Target, the flagellar protein FliJ from Oceanospirillaceae: MNELPQPRHPRGKRLLPVYRQAQQQQQQALADWGQLQQKLLEEEEQRQQLLEYADDYRRQITAPSTGLIQAATIHNTLGFLAQVEQAVQGQAQQINLLKARIERAREVYLTKRGKTDGLQRLIDKLDREWEEQQQKAEQRQADEWANRAAFQRLQQGNS

Starting design, a 92-residue minibinder: SYEPTKNAMLAVLEASEGYVEVFDKALKEAKEAGLNTPAYKEFEKRAEEMKEALKEAEAAKNGTQDELMKNLLKMMKKLNELIRAAKAFDAS

Predicted structure:
């Protein structure tokens, strides 16, 4: 996460601030996407718990029961279940909206990763060009020293 | 985007108050009749736990939807336990 390229080409070195910003934006997009995925897990767990409690309450009004509390319990359970069903429907809607947000966050992350990767490839290309330029300059210096040495031998009349 | 779901959660809280009224009446009548069985004690304990969970959920209704949902689920768990204890007491 905190690794930066070590460019050799001067233009590559000037790209380091841009690369660092792209890397930071990529990491933020990854975190945002991950936070939404965690939220989805929490929302799905909440929906499952609501469904389980609703099922428990339904079983309570269909099980054999006698006594003082039975009629009031059945009445309150039917009203309670109607409201729980509405909450479940609202949760399902929120889950669908969250899934769309997650897909958009994934697309943002992939875009940011592409930018960081593109900058890395540019820096690598500049480094290859820089290395070629250094090799050519070293060759020219070696040729110049050889020519001067040959000229000095001719002036001294060496044989 | 929260308003329809929050309204449904608030309605669940309102509906749960009816349970508390019914169970408090039953506990009061049993106490006046002198009942102090283990089933009565369990019923009384679960009713107190439910009332506390309901109070916490009511306190959360002006908070975030996440806070309200978490407290609502806790209250629903306690209500399940209370209904089971009330049925066991009624059968005893």
């Amino acid at each position: 996460m905190n690794e930066l390229p070590q460019p050799r080409h001067p233009r590559g070195k000037r790209l380091l601030p841009v690369y660092r910003q792209a890397q930071q934006q990529q990491q933020q997009a990854l975190a945002d996407w991950g936070q939404l995925q965690q939220k989805l897990l929490e929302e799905e767990e909440q929906r499952q718990q609501l469904l389980e409690y609703a099922d428990d309450y339904r079983r309570q009004i269909t099980a054999p029961s006698t006594g003082l509390i039975q009629a009031a319990t059945i009445h309150n359970t039917l009203g309670f279940l109607a409201q729980v069903e509405q909450a479940v429907q609202g949760q399902a809607q929120q889950i669908n909206l969250l899934k769309a947000r997650i897909e958009r966050a994934r697309e943002v992350y992939l875009t940011k990763r592409g930018k960081t990767d593109g900058l890395q490839r540019l820096i690598d290309k500049l480094d290859r060009e820089w290395e070629e330029q250094q090799q050519k300059a070293e060759q020219r210096q070696a040729d110049e020293w050889a020519n001067r040495a040959a000229f000095q031998r001719l002036q001294q009349g060496n044989s | 985007s929260y308003e329809p779901t929050k309204n449904a959660m608030l309605a669940v809280l309102e509906a749960s108050e009816g349970y508390v009224e019914v169970f408090d009446k039953a506990l009061k009548e049993a106490k006046e009749a002198g009942l102090n069985t283990p089933a009565y004690k369990e019923f009384e304990k679960r009713a107190e736990e439910m009332k506390e969970a309901l109070k916490e959920a009511e306190a959360a209704k002006n908070g975030t939807q996440d806070e309200l949902m978490k407290n609502l689920l806790k209250m629903m768990k306690k209500l399940n336990e209370l209904i089971r204890a009330a049925k066991a007491f009624d059968a005893s």

The site was a largely helical stretch of the target, from about K39 to Q94. In the starting model, binder helix 1 lay along target A72 to A87, with V12, A15 and Y19 gathered around target F80. Binder helix 3 ran past target L50, Y53, Y57 and Q60, and its D66 and R84 formed salt bridges with target K39 and D56, respectively. All structures and binding effects described here were predicted by computation, and none was measured.

The first round tested K87P, late in binder helix 3, which outperformed the starting design in silico. The lysine had formed a hydrogen bond to the backbone of target Q60, whereas the proline made no persistent target contact. Proline restricts the backbone and may have reshaped the end of the helix, but the contacts did not explain the gain. The swap was carried forward.

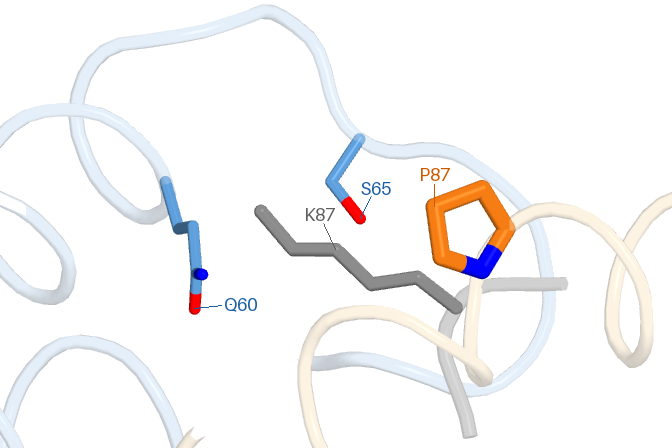
K87P near target Q60 and S65, with the old side chain in gray, the new one in orange and target residues in blue. The close-ups each come from a single predicted structure, whose polar contacts are dashed; only those that persist from model to model count as bonds in the text.

I83S, one turn earlier, underperformed the best design so far in silico. The isoleucine had rested against target Y57 and Q60, while the serine only grazed Q60. A small polar side chain probably left the tyrosine ring poorly covered, and a new contact between binder V22 and target T73 did not compensate.

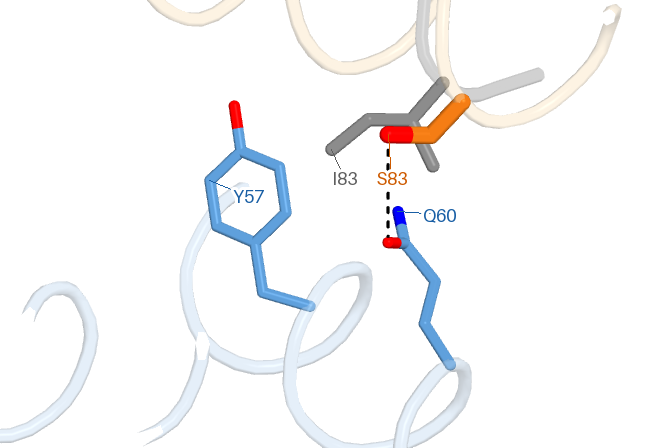
I83S with target Y57 and Q60.

With V12L, in helix 1, the computed result was essentially unchanged. Leucine met the same target residues as valine, F80, Q83 and V84, so its extra carbon found no new partner. Elsewhere, binder Q65 lost a hydrogen bond to target Q94. Valine was retained.

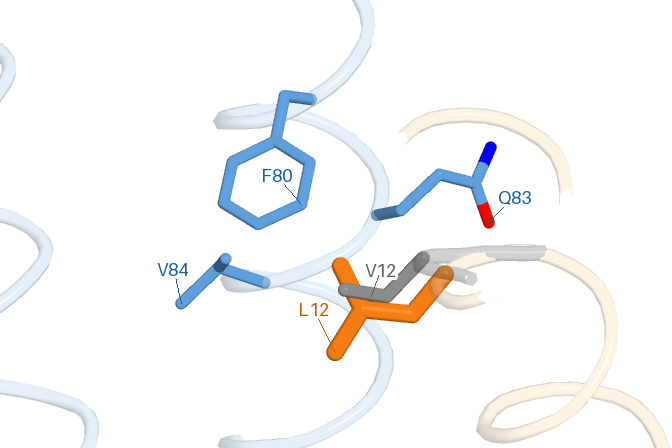
V12L with target F80, Q83 and V84.

N80Q, in helix 3, matched the best design so far in silico. The asparagine had hydrogen-bonded to target D56 and Q60 while lying against D56 and Y57. The longer glutamine preserved the D56 bond and the Y57 contact, and reached Y53 but gave up Q60. The exchange appeared to be an even one and was not kept.

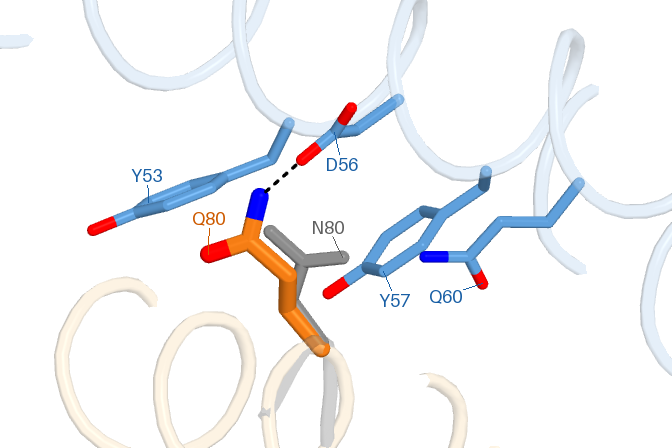
N80Q with target Y53, D56, Y57 and Q60.

The next round introduced Y19H in helix 1 and outperformed the best design so far in silico. The tyrosine had lain against target T73, T77 and F80, with a hydrogen bond to T77. The histidine instead hydrogen-bonded to target Y57 and nestled against Y57, A72 and T73, and the binder shifted on the target. Binder A8 moved from target Q86 to Q83 and V84, binder A11 gained F80, and binder T5 lost its contacts with target G90 and Q94. A compact ring able to donate or accept a hydrogen bond plausibly suited the target tyrosine, although the benefit may also have come from the repositioned helix. The design carrying K87P and Y19H became the best design so far.

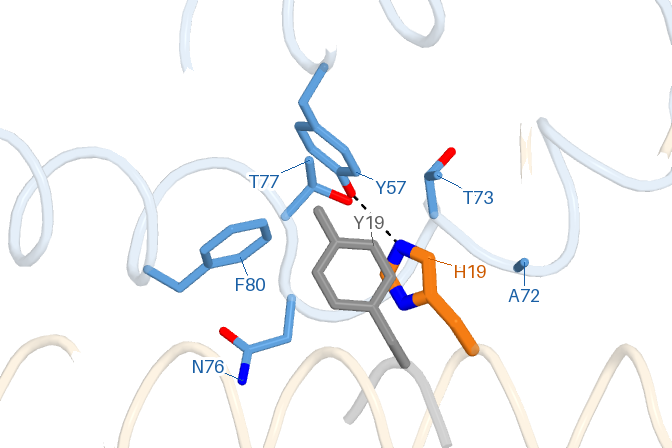
Y19H with target Y57, A72, T73, N76, T77 and F80.

E14D made no appreciable difference in silico and was set aside. The glutamate, in helix 1, had only brushed target N76, and the shorter aspartate had no lasting contact, so there was little interaction to lose.

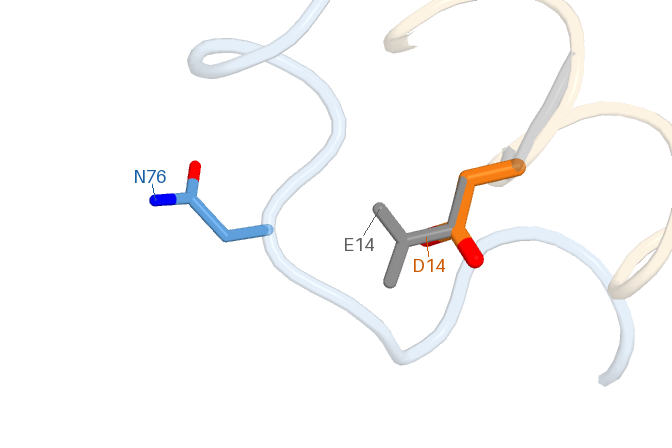
E14D with target N76.

P4W, near the start of helix 1, also performed on a par with the best design so far. The proline had skimmed target Q83, Q86 and A87. Tryptophan settled more fully against Q86 and A87, and binder R84 regained its salt bridge with target D56. Covering more of this partly polar edge of the site brought no predicted benefit, and proline stayed.

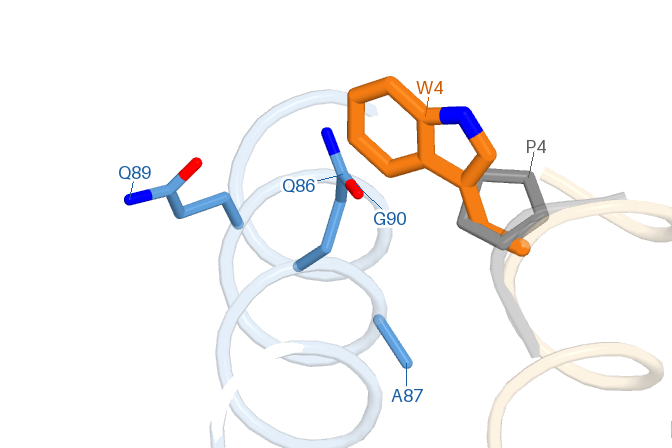
P4W with target Q86, A87, Q89 and G90.

H19M underperformed in silico by a large margin. Methionine lost the histidine's hydrogen bond to target Y57 and its contacts with Y57, A72 and T73, and lay against N76 and T77 instead. The binder shifted again: its A8 returned to target Q86 and A87, and its A11 left F80. A flexible, nonpolar side chain presumably could not hold the arrangement that histidine supported. Since tyrosine had also fared less well, a polar ring alone did not seem sufficient, and the particular fit to Y57 probably mattered.

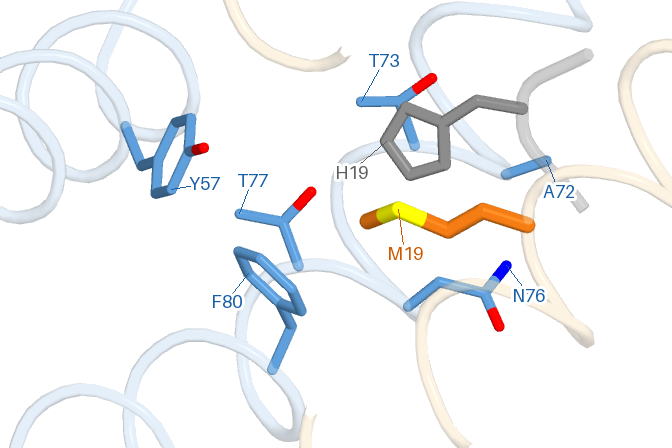
H19M with target Y57, A72, T73, N76, T77 and F80.

I83M came out level with the best design so far. Methionine maintained the isoleucine's contacts with target Y57 and Q60 but not with I69, and the salt bridge from binder R84 to target D56 reappeared. Taken with the serine result, this suggested that the position needed nonpolar bulk against Y57 but tolerated different shapes. Isoleucine remained in place.

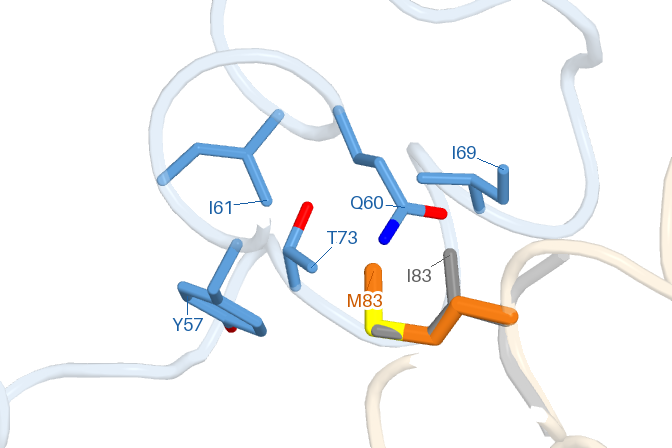
I83M with target Y57, Q60, I61, I69 and T73.

For A15R, in helix 1, the outcome in silico was again neutral. The alanine had contacted only target F80. Arginine kept that contact, extended along Y57, I74 and T77, and hydrogen-bonded to Y57, T77 and the backbone of I74 and H75. Meanwhile, binder A8 lost target Q83 and V84. That loss, or the cost of confining a long charged side chain, may have offset the new bonds, and the swap was not adopted.

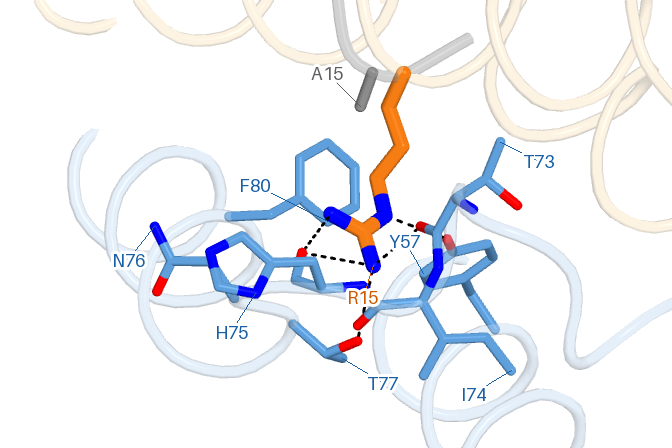
A15R with target Y57, F80 and the stretch from T73 to T77.

At the same position, A15P underperformed in silico. Proline touched target F80 just as alanine had, so the local contacts did not account for the decline. It lacks the backbone NH that both alanine and arginine supply, and may have strained the middle of helix 1. Farther away, binder P87 and D90 lost their hold on target T66, with D90 bonding to the backbone of target L68 instead.

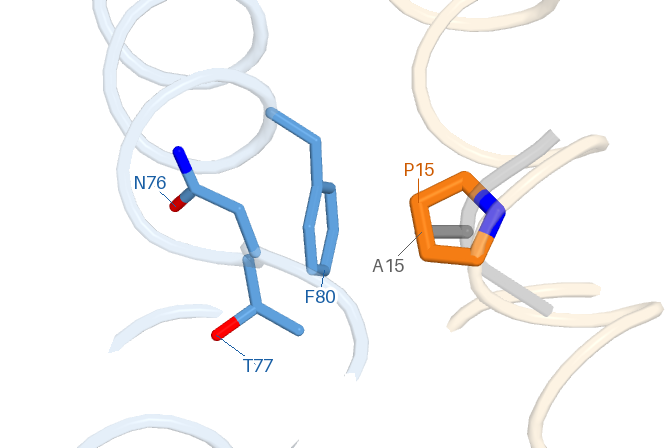
A15P with target N76, T77 and F80.

N7R, in helix 1, neither outperformed nor underperformed the best design so far. The asparagine's glancing contact with target Q83 became a hydrogen bond from arginine. Such bonds at the rim of an interface compete with water, which may explain why this one added little. The swap was dropped.

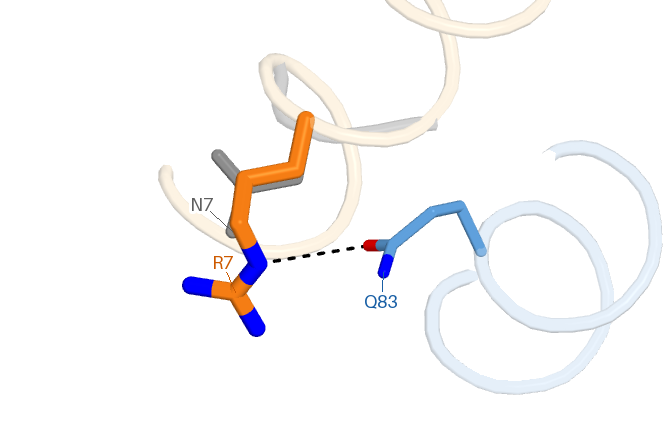
N7R with target Q83.

The neighboring swap A8L underperformed in silico. Alanine had sat against target Q83 and V84, whereas leucine lay farther along the target helix, at Q86 and A87. Binder A11 lost target F80, and binder M69 and L72 lost target L50, although binder M76 picked up L50 and helix 3 gained polar contacts with target D56 and Q60. The leucine was probably too large for the space the alanine had occupied.

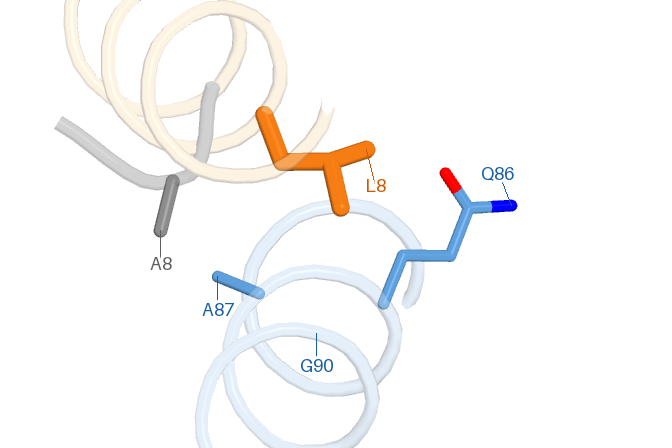
A8L with target Q86, A87 and G90, the old binder laid onto the new pose.

E14S left the computed result about where it was and was not kept. Like aspartate, serine gave up the faint contact with target N76. Neither the length nor the negative charge of the glutamate seemed to matter much.

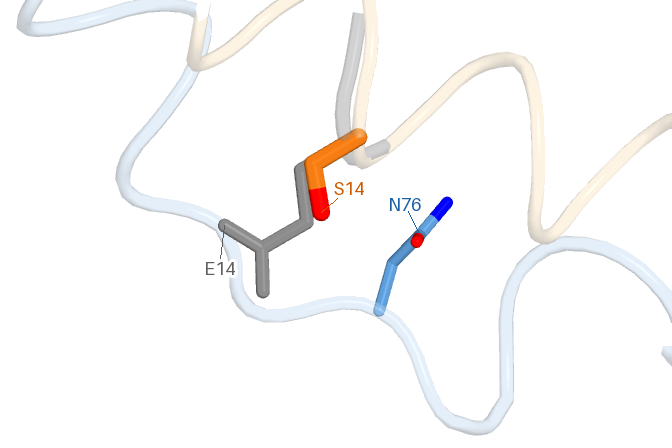
E14S with target N76.

P4I performed comparably to the best design so far. Isoleucine made firmer contact with target Q86 and A87 than proline had, while binder A8 lost target V84 and binder M69 lost target L50. As with tryptophan, added nonpolar surface here gave no net predicted gain, so proline was retained.

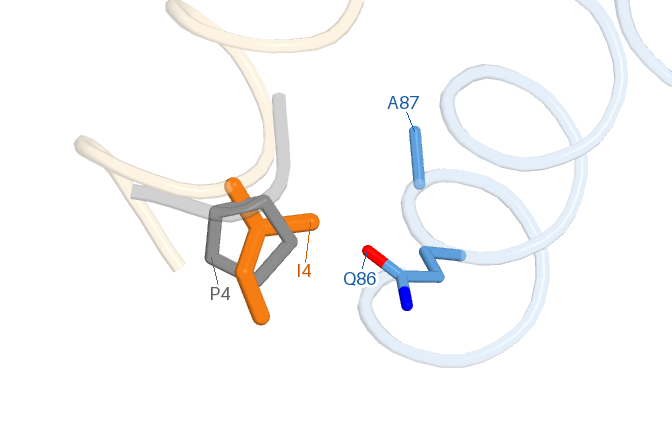
P4I with target Q86 and A87.

In silico, A11M underperformed the best design so far. The alanine, in helix 1, had touched target F80 and Q83, but methionine reached only Q83. Binder A8 slid from target Q83 and V84 to Q86 and A87, binder T5 met target G90, and binder V22 lost target A71. The longer side chain apparently pushed helix 1 out of the seating it had adopted with Y19H.

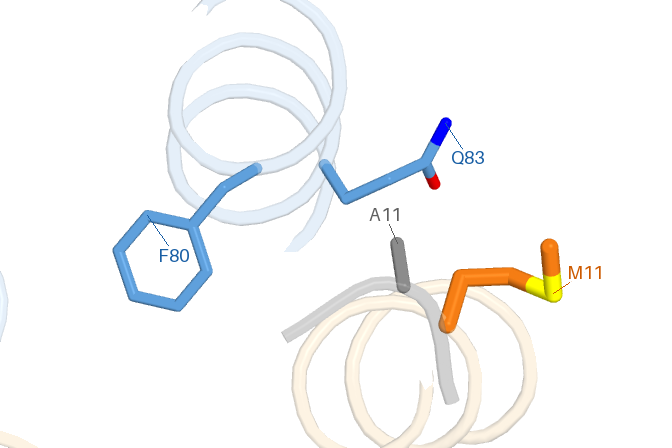
A11M with target F80 and Q83.

P4M produced no clear change in silico and was likewise left out. Methionine lay against target Q86, which proline had only skimmed, and binder R84 paired with target D56. The position thus appeared indifferent to aromatic, branched and flexible nonpolar replacements alike.

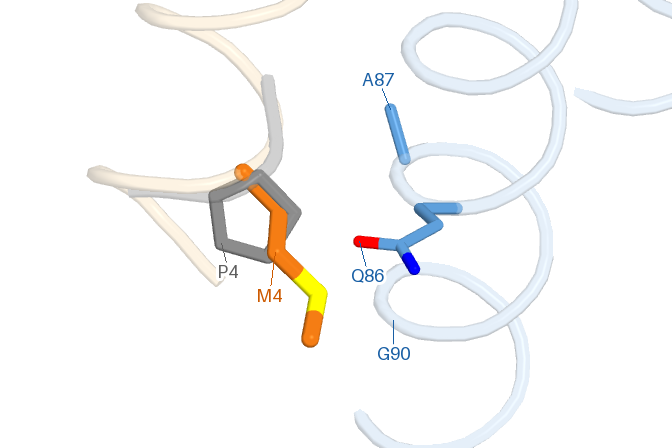
P4M with target Q86, A87 and G90.

A8I underperformed the best design so far in silico. Isoleucine lost the alanine's contacts with target Q83 and V84 and touched only A87. Although the salt bridge from binder R84 to target D56 formed, binder M69, I83 and P87 lost target L50, I69 and T66, respectively. Because leucine had also been unfavorable, size was a likelier cause than the particular branching of isoleucine.

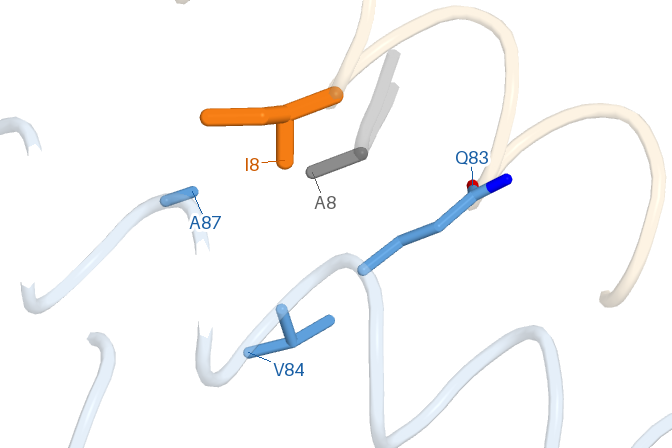
A8I with target Q83, V84 and A87.

The best design overall carried K87P and Y19H. It outperformed the starting design in silico by a wide margin, and its interface was predicted with confidence.

Final design: SYEPTKNAMLAVLEASEGHVEVFDKALKEAKEAGLNTPAYKEFEKRAEEMKEALKEAEAAKNGTQDELMKNLLKMMKKLNELIRAAPAFDAS

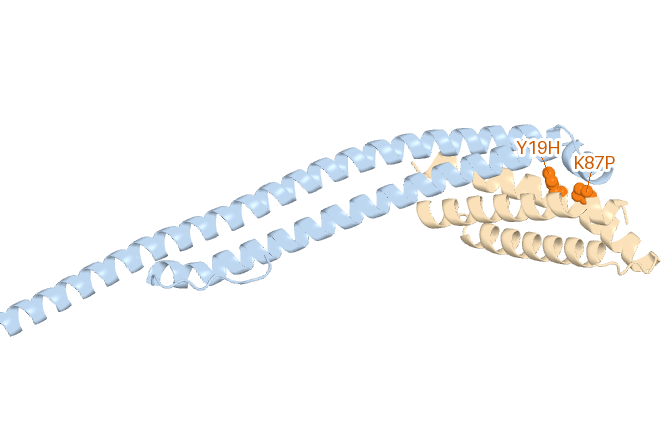
The whole final complex, with the target in pale blue, the binder in pale orange and the side chains that differ from the start as orange spheres.

For this target, the predictions favored a binder that closed around target Y57 from both helices. Binder position 19 did best with histidine, hydrogen-bonded to Y57 and lying against target A72 and T73. Position 83 needed a sizable nonpolar side chain, either isoleucine or methionine, and position 80 accepted either amide. Along target F80, Q83 and V84, the predictions favored alanine at binder positions 8 and 11, with valine or leucine at 12. Proline was preferred to lysine at binder position 87, where it lay against target T66 and I69 in the final model.

Other contacts in that model were never tested by a swap. Binder M69, L72, L73 and M76 covered the target surface from Q46 to A54, binder F23, A26, F43 and F89 surrounded target L68, and binder D66 paired with target K39 while lying near the like-charged target E43.

The predictions argued against bulky side chains at binder positions 8 and 11, proline at 15, methionine at 19 and serine at 83. The swaps tried at 4, 7 and 14 changed little, and neither the extra hydrogen bonds of arginine at 15 nor the return of the salt bridge to target D56 came with a predicted gain. Close seating of helix 1 and a good fit around target Y57 appeared to count for more than added contacts.